# An antibody Fv at the surface of a CHY-type domain

The starting design was an antibody Fv modelled against a CHY-type domain-containing protein. All structures and binding outcomes described here were computed, and none came from an assay.

Target sequence: MKLFLFQGKKIEKKRSEKSVIVKGLDLDIHTRCRHYAAQRDIIAIKFKCCDTYFACFECHEEIADHPSLVWNKEERNTTAVLCGSCSHQLTIQEYMDSKNYCPKCHSAFNPGCQNHYHLYFGS

Starting design: VH: EVQLVQSGAEVKKPGSSVKVSCKASGGTFSKSIFSWVRQAPGQGLEWMGAIIVINGYTNYAQKFQGRVTITADESTSTAYMELSSLRSEDTAVYYCARKGSGTFALAYWGQGTLVTVSS VL: NFMLTQPHSVSESPGKTVTISCTRSSGKIRRKLVQWYQQRPGSAPTTVIYEASKRPSGVPDRFSGSIDSSSNSASLTISGLKTEDEADYYCQSIDLSSDIYIFGGGTKLTVL

Here is the predicted structure of the unmutated complex.
Amino acid sequence: MKLFLFQGKKIEKKRSEKSVIVKGLDLDIHTRCRHYAAQRDIIAIKFKCCDTYFACFECHEEIADHPSLVWNKEERNTTAVLCGSCSHQLTIQEYMDSKNYCPKCHSAFNPGCQNHYHLYFGS
Amino acid sequence: EVQLVQSGAEVKKPGSSVKVSCKASGGTFSKSIFSWVRQAPGQGLEWMGAIIVINGYTNYAQKFQGRVTITADESTSTAYMELSSLRSEDTAVYYCARKGSGTFALAYWGQGTLVTVSS
Amino acid sequence: NFMLTQPHSVSESPGKTVTISCTRSSGKIRRKLVQWYQQRPGSAPTTVIYEASKRPSGVPDRFSGSIDSSSNSASLTISGLKTEDEADYYCQSIDLSSDIYIFGGGTKLTVL
Repeated sequence: MKLFLFQGKKIEKKRSEKSVIVKGLDLDIHTRCRHYAAQRDIIAIKFKCCDTYFACFECHEEIADHPSLVWNKEERNTTAVLCGSCSHQLTIQEYMDSKNYCPKCHSAFNPGCQNHYHLYFGS
Repeated sequence: EVQLVQSGAEVKKPGSSVKVSCKASGGTFSKSIFSWVRQAPGQGLEWMGAIIVINGYTNYAQKFQGRVTITADESTSTAYMELSSLRSEDTAVYYCARKGSGTFALAYWGQGTLVTVSS
Repeated sequence: NFMLTQPHSVSESPGKTVTISCTRSSGKIRRKLVQWYQQRPGSAPTTVIYEASKRPSGVPDRFSGSIDSSSNSASLTISGLKTEDEADYYCQSIDLSSDIYIFGGGTKLTVL
């Protein structure tokens, strides 16, 4: 997984089929960003408006040239959450049902993110 | 409609603790996120912390970290705020508030609980 | 965390228009993160604007809100002032990185 800045499409291509691009500001290898840098801040979100993973809402608003769109309740079977620890991708529903742990690698997610689900996912 | 009814006024001595209750009716309690906000006499609103009922996650303002505990009891649909090591400057009206669905707005407020700390 | 700065007081005559500012000290002010509350003496606050410009049901359309990105501020505008609008007004936002709610210092509106 590689960080992109303004320099066009980055590529540090992994030879695996799991080459996933995450955008953000001051990203680390676990998709923490300038805005969320705590140990459990390892989730990236795919934004409906551009089909692109960002580390958080603020990263999208600072980088993107368009407003964010929210996934509808009917779209919760869409794969739109990435575990930054192991690169496993989850549907929105799988993430909501995960009890704040990655189902593949068991890394802990930040339970406080539920406070701002409405920025990403419709009710 | 969501209604929040708080416990009555209290007079406390410095060094003691107070626990204020906030009984919720209407809406779905388990989906609630409650904040506690205080207001000293003649002063502005000060956010103390919040709880996400369904997962028990609490978050506190740095000023109150170590002195405040926010809890929720689903069986009685009641949120609580406990403040320890009380000082005279903790004299204030303490409000519970519930976050609105799909917004950060504190859409529903309790009537407030006056806590007076005096020797 | 950031601070939200409001004027301490504003006054204006009935029928006129008043604007109350709310300036964020660091980080960009964002429409979705800004609320305004009215608090009359002896009462709990009530929401008059959410998401910078939206009104809850029951709030008159003479209450409006806006964002000015260049000054990193939000504004609450009350047109057609009535004596019942005399109250304290608080802006509020959230620091998403820490999930901390932040209130402005409050503005006392006097209707003369």

Residues are numbered sequentially along each chain, and those of the binder are marked heavy or light.

Heavy I52, N55 and Y57 in CDR-H2 covered target P111, G112 and Q114, while heavy F104 in CDR-H3 lay against target N115, H116, H118 and L119. In CDR-L1, light R30 formed a salt bridge with target E58, and light K32 rested on target L119. CDR-L3 spanned target H35, Y36, H116 and L119.

## 1. Light L96->F/S97->G

Introducing light L96->F/S97->G was predicted to raise binding greatly, and this variant became the parent sequence.

In CDR-L3, the leucine had touched target H116 and L119, with a backbone hydrogen bond to Y36. The phenylalanine instead lay against target Y36, F57, E58 and L119. Next door, the serine had rested on target H35, whereas the glycine backbone hydrogen-bonded to the H35 backbone and to Y36. Light D99 also engaged target Y36, although heavy N55 lost its bond to target Q114. A broad ring beside a flexible glycine may have seated the loop better, but neither change was tested alone.

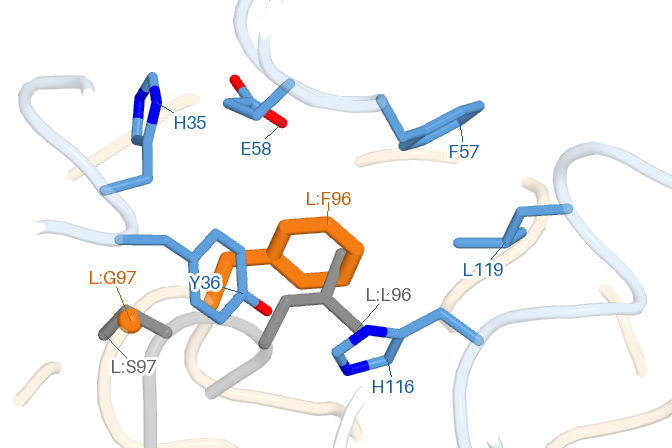
Light L96->F/S97->G, with old side chains in gray, new in orange, and target H35, Y36, F57, E58, H116 and L119 in blue. These views use one predicted model apiece and draw its polar contacts as dashes; the discussion ignores those that don't recur across predictions.

## 2. Heavy T103->H

In this binder, heavy T103->H did not appreciably alter predicted binding, and the parent sequence was kept. Threonine and histidine alike only grazed target H118, suggesting that this CDR-H3 side chain contributed little.

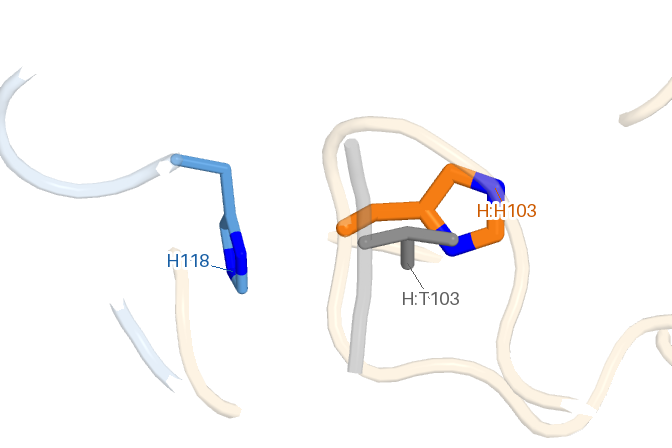
Heavy T103->H beside target H118.

## 3. Light R30->F/F96->L

Versus the parent sequence, light R30->F/F96->L was predicted to be much the weaker binder and was dropped.

Phenylalanine at light 30 lay against target E58 and E61 but could not replace the arginine's salt bridge. The restored leucine regained its backbone bond to target Y36 but did not reach F57, and light D99 let go of target Y36. Both the lost charge and the smaller CDR-L3 side chain could have contributed, despite some new heavy-chain contacts.

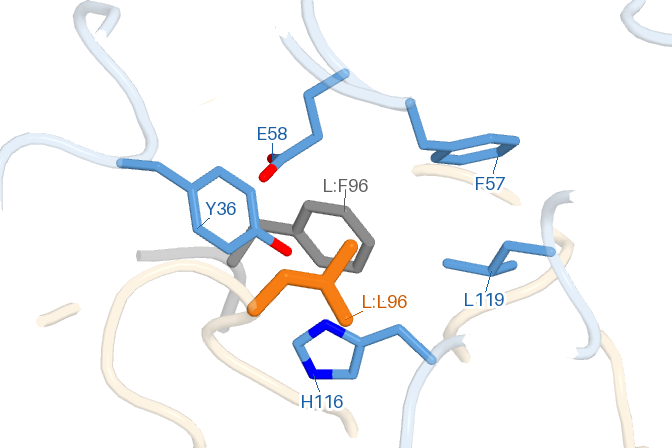
Light F96->L with target Y36, F57, E58, H116 and L119.

## 4. Light G97->A

With light G97->A in place, the modelled binder appeared to fall far short of the parent sequence, which was retained.

The glycine backbone had bonded to target H35 and Y36. The alanine variant could not be placed reliably, so its contacts were unknown. Its methyl group may have crowded that close approach or disfavored a backbone shape that glycine adopts easily.

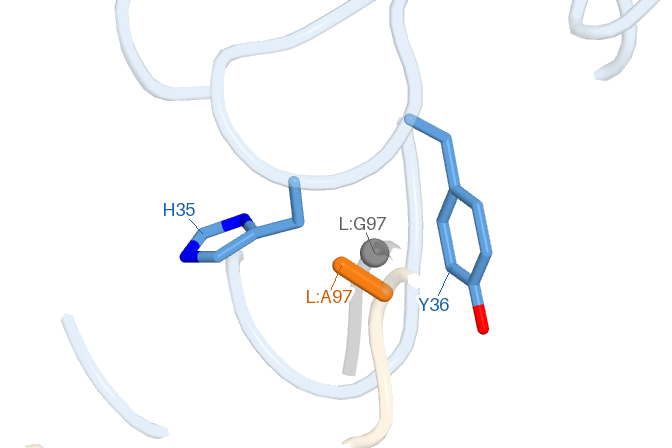
Light G97->A near target H35 and Y36.

## 5. Heavy N55->W/S101->E

The heavy N55->W/S101->E mutant was expected to bind more tightly than the parent sequence, and replaced it.

In CDR-H2, the asparagine had hydrogen-bonded to the backbone of target P111. Tryptophan spread across target K99, N100 and P111 and bonded to Q114, an indole offering both a wide face and a hydrogen-bond donor. In CDR-H3, the serine had brushed target S123, and the glutamate found no lasting partner. The contacts pointed to tryptophan, although this step did not separate the changes.

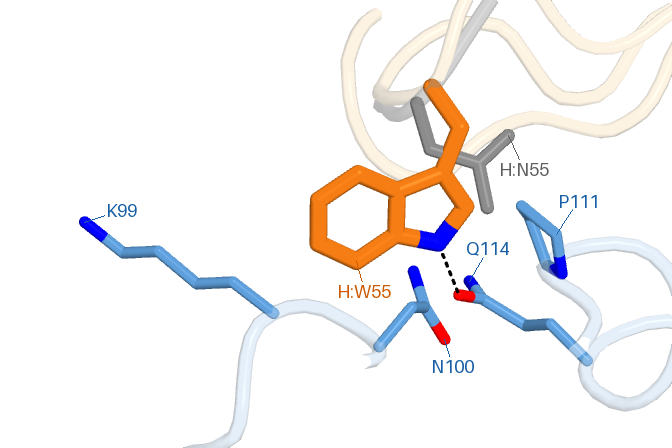
Heavy N55->W with target K99, N100, P111 and Q114.

## 6. Light G97->F/D99->H

The computed binding outlook for light G97->F/D99->H was strongly negative, and neither change was kept.

In the parent sequence, the glycine backbone bonded to target Y36, and the aspartate to Y36 and H116. No dependable arrangement emerged for the variant. A bulky ring where even alanine had been costly was a plausible cause, as was losing the aspartate's hydrogen bonds.

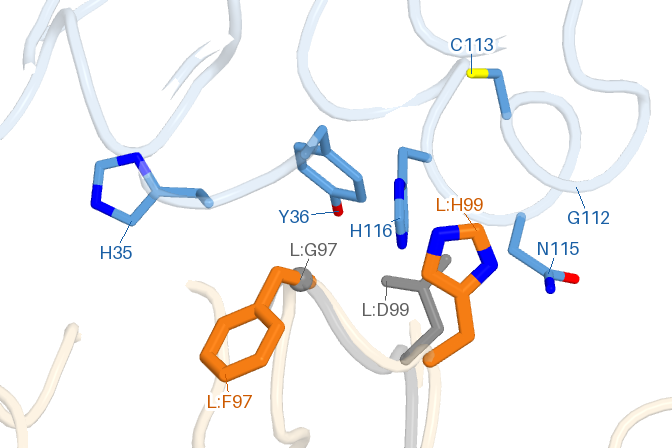
Light G97->F/D99->H among target residues including H35, Y36, N115 and H116.

## 7. Light D99->M

Introducing light D99->M was predicted to lower binding, so the parent sequence stood.

Methionine leaned on target H116 but lacked the aspartate's hydrogen bonds to Y36 and H116. A new backbone bond from light F96 to target Y36 apparently did not compensate. These polar rings probably suited a compact hydrogen-bond acceptor better than a hydrophobic chain.

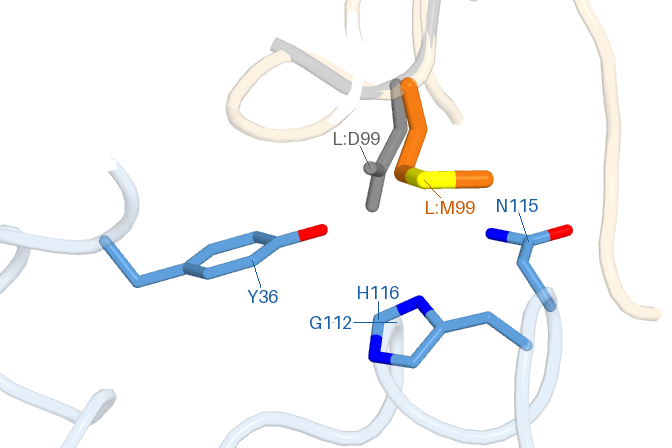
Light D99->M with target Y36, G112, N115 and H116.

## 8. Heavy I52->Y

In this binder, heavy I52->Y sharply reduced predicted binding and was discarded.

Tyrosine kept this CDR-H2 position against target G112, Q114 and N115 and added a hydrogen bond to the G112 backbone. Heavy K31 and I33 gained contact with target Q114, while heavy K99 lost a bond to target H118. The contacts did not explain so large a loss, though the bigger ring may have strained the fit.

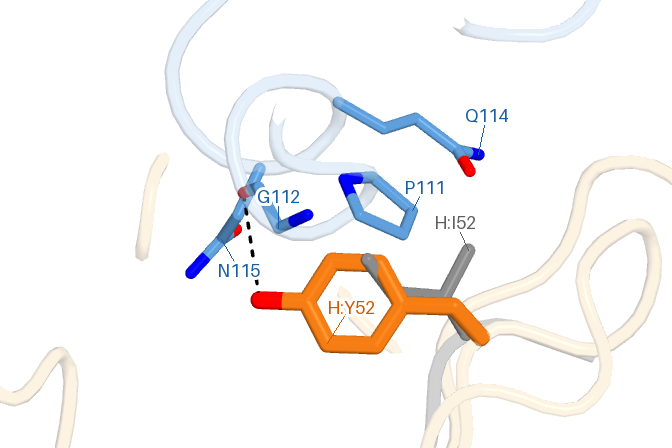
Heavy I52->Y with target P111, G112, Q114 and N115.

## 9. Heavy T103->S/light R30->Y

Versus the parent sequence, heavy T103->S/light R30->Y was modelled as the weaker binder and was set aside.

Serine, like threonine, scarcely reached target H118. The arginine had by now formed salt bridges with target E58 and E62, whereas tyrosine lay against E58 and E61 and hydrogen-bonded to E62. A neutral donor was probably only a partial substitute for positive charge on this acidic helix.

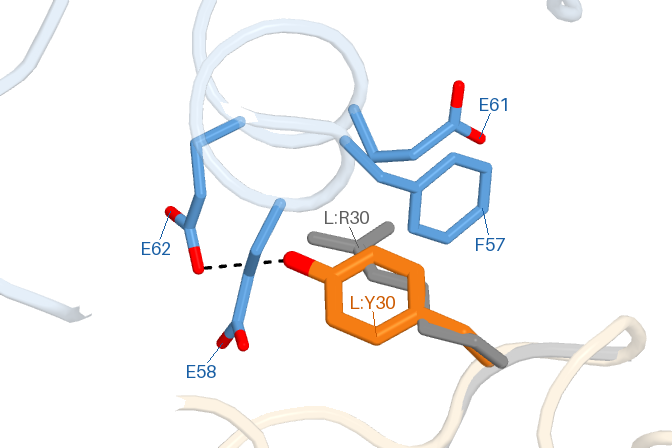
Light R30->Y with target F57, E58, E61 and E62.

## 10. Light R30->L

With light R30->L in place, predicted binding fell far below that of the parent sequence, and arginine stayed.

Leucine still touched target E58 and E61, but the salt bridges to E58 and E62 vanished, as did the bond from heavy K99 to target H118. This change isolated light 30 and suggested that packing alone could not replace charge pairing.

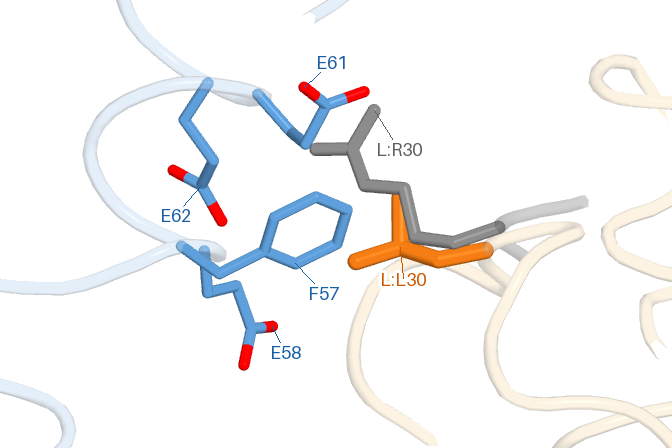
Light R30->L beside target F57, E58, E61 and E62.

## 11. Heavy I33->E

The heavy I33->E mutant was expected to bind far less tightly than the parent sequence and was not carried forward.

This CDR-H1 isoleucine had only skimmed target Q114 and N115, yet the variant had no reliable placement. Such slight contacts left the result unexplained. Isoleucine may have supported neighboring loops, or the new charge may have been costly to bury.

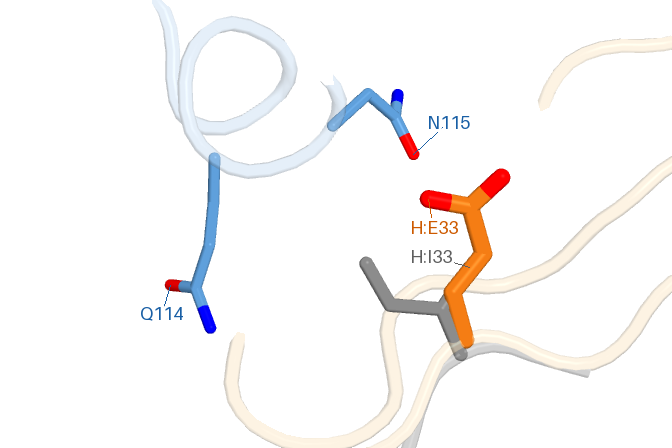
Heavy I33->E, overlaid on the parent's pose, with target Q114 and N115.

## 12. Heavy T103->H/light R30->F

For heavy T103->H/light R30->F, the computed binding outlook was strongly negative, leaving the parent sequence unchanged.

Histidine remained at the fringe of target H118. Phenylalanine met target E58 and E61 without the arginine's salt bridges, and heavy K99 again lost its bond to target H118. Because the histidine had been neutral on an earlier parent, removing the arginine was the likelier cause.

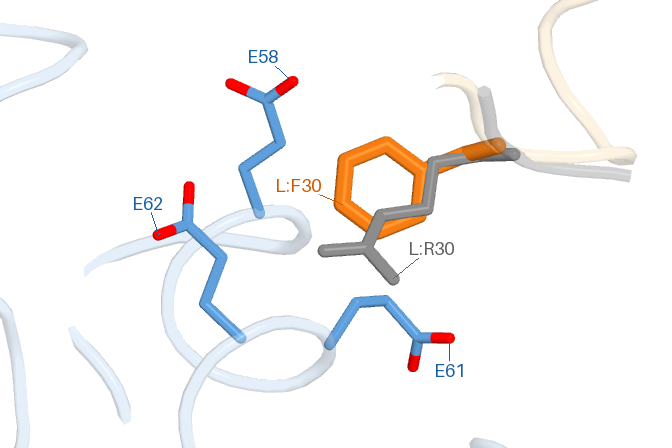
Light R30->F with target E58, E61 and E62.

## 13. Heavy F104->R/light K32->N

Introducing heavy F104->R/light K32->N was predicted to lower binding greatly, and both changes were dropped.

The phenylalanine had nestled against target H116, H118 and L119, while the lysine had lain along target F57 and L119 and bonded to S68. The variant's position on the target was uncertain. Trading a ring for a charge and shortening the lysine could each have disrupted packing around target L119.

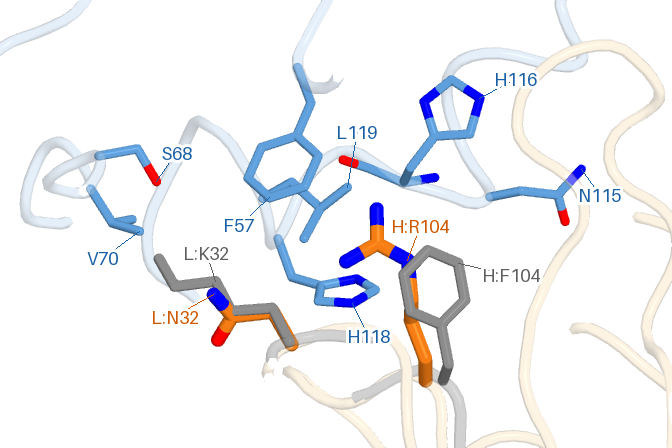
Heavy F104->R/light K32->N, overlaid on the parent's pose, with target residues including F57, S68, H116, H118 and L119.

## 14. Light S98->G

In this binder, light S98->G boosted predicted binding and entered the parent sequence.

The serine had made no persistent target contact, and glycine only brushed target Y36 and N115. Around it in CDR-L3, light G97 recovered its backbone bond to target H35 and light D99 settled against target N115, while light F96 left target L119. The benefit was probably indirect, with glycine letting the loop adjust.

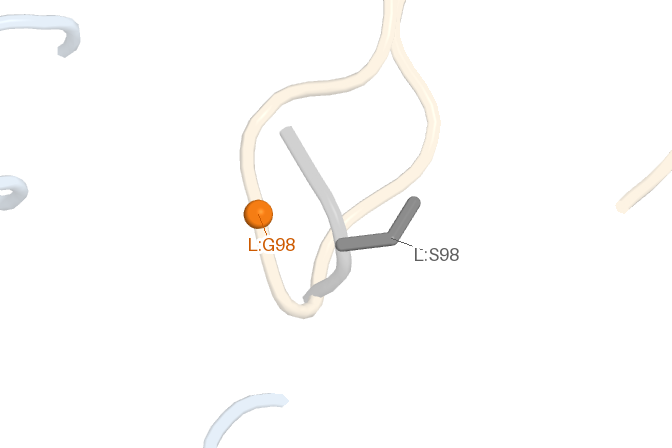
Light S98->G, with no target residue near enough to draw.

## The resulting design and the target's preferences

The best design combined heavy N55->W/S101->E with light L96->F/S97->G/S98->G. It was predicted to bind far better than the starting design, with a confidently modelled interface.

Final design: VH: EVQLVQSGAEVKKPGSSVKVSCKASGGTFSKSIFSWVRQAPGQGLEWMGAIIVIWGYTNYAQKFQGRVTITADESTSTAYMELSSLRSEDTAVYYCARKGEGTFALAYWGQGTLVTVSS VL: NFMLTQPHSVSESPGKTVTISCTRSSGKIRRKLVQWYQQRPGSAPTTVIYEASKRPSGVPDRFSGSIDSSSNSASLTISGLKTEDEADYYCQSIDFGGDIYIFGGGTKLTVL

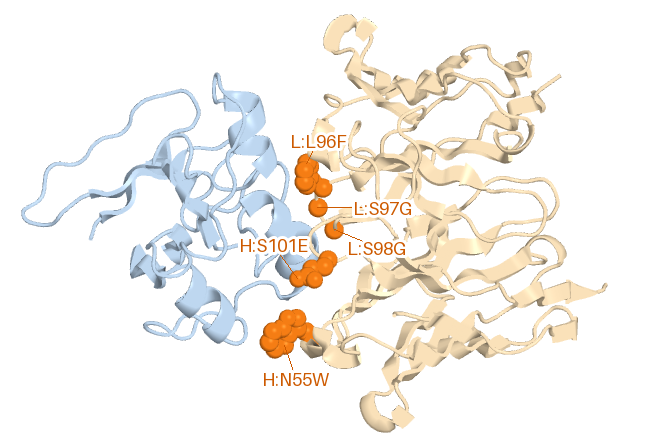
The whole final complex, with the target pale blue, the binder pale orange and side chains that differ from the start as orange spheres.

In the light chain, the predictions favored arginine at 30, facing the target's acidic helix, and aspartate at 99, bonding to target Y36 and H116. They also favored phenylalanine at light 96 together with glycines at 97 and 98, which apparently brought the backbone against target H35. In the heavy chain, the favored design had isoleucine at 52, tryptophan at 55 and the unvaried Y57 around target P111 to N115. Heavy F104 and light K32, changed only as a pair, supplied a ring and a long side chain against target L119.

The predictions argued against neutral replacements at light 30, side chains on light 97, methionine at light 99, tyrosine at heavy 52 and glutamate at heavy 33, while heavy 103 tolerated histidine without benefit. Overall, they favored matched charge and a pliable CDR-L3, and extra contacts alone did not ensure stronger predicted binding.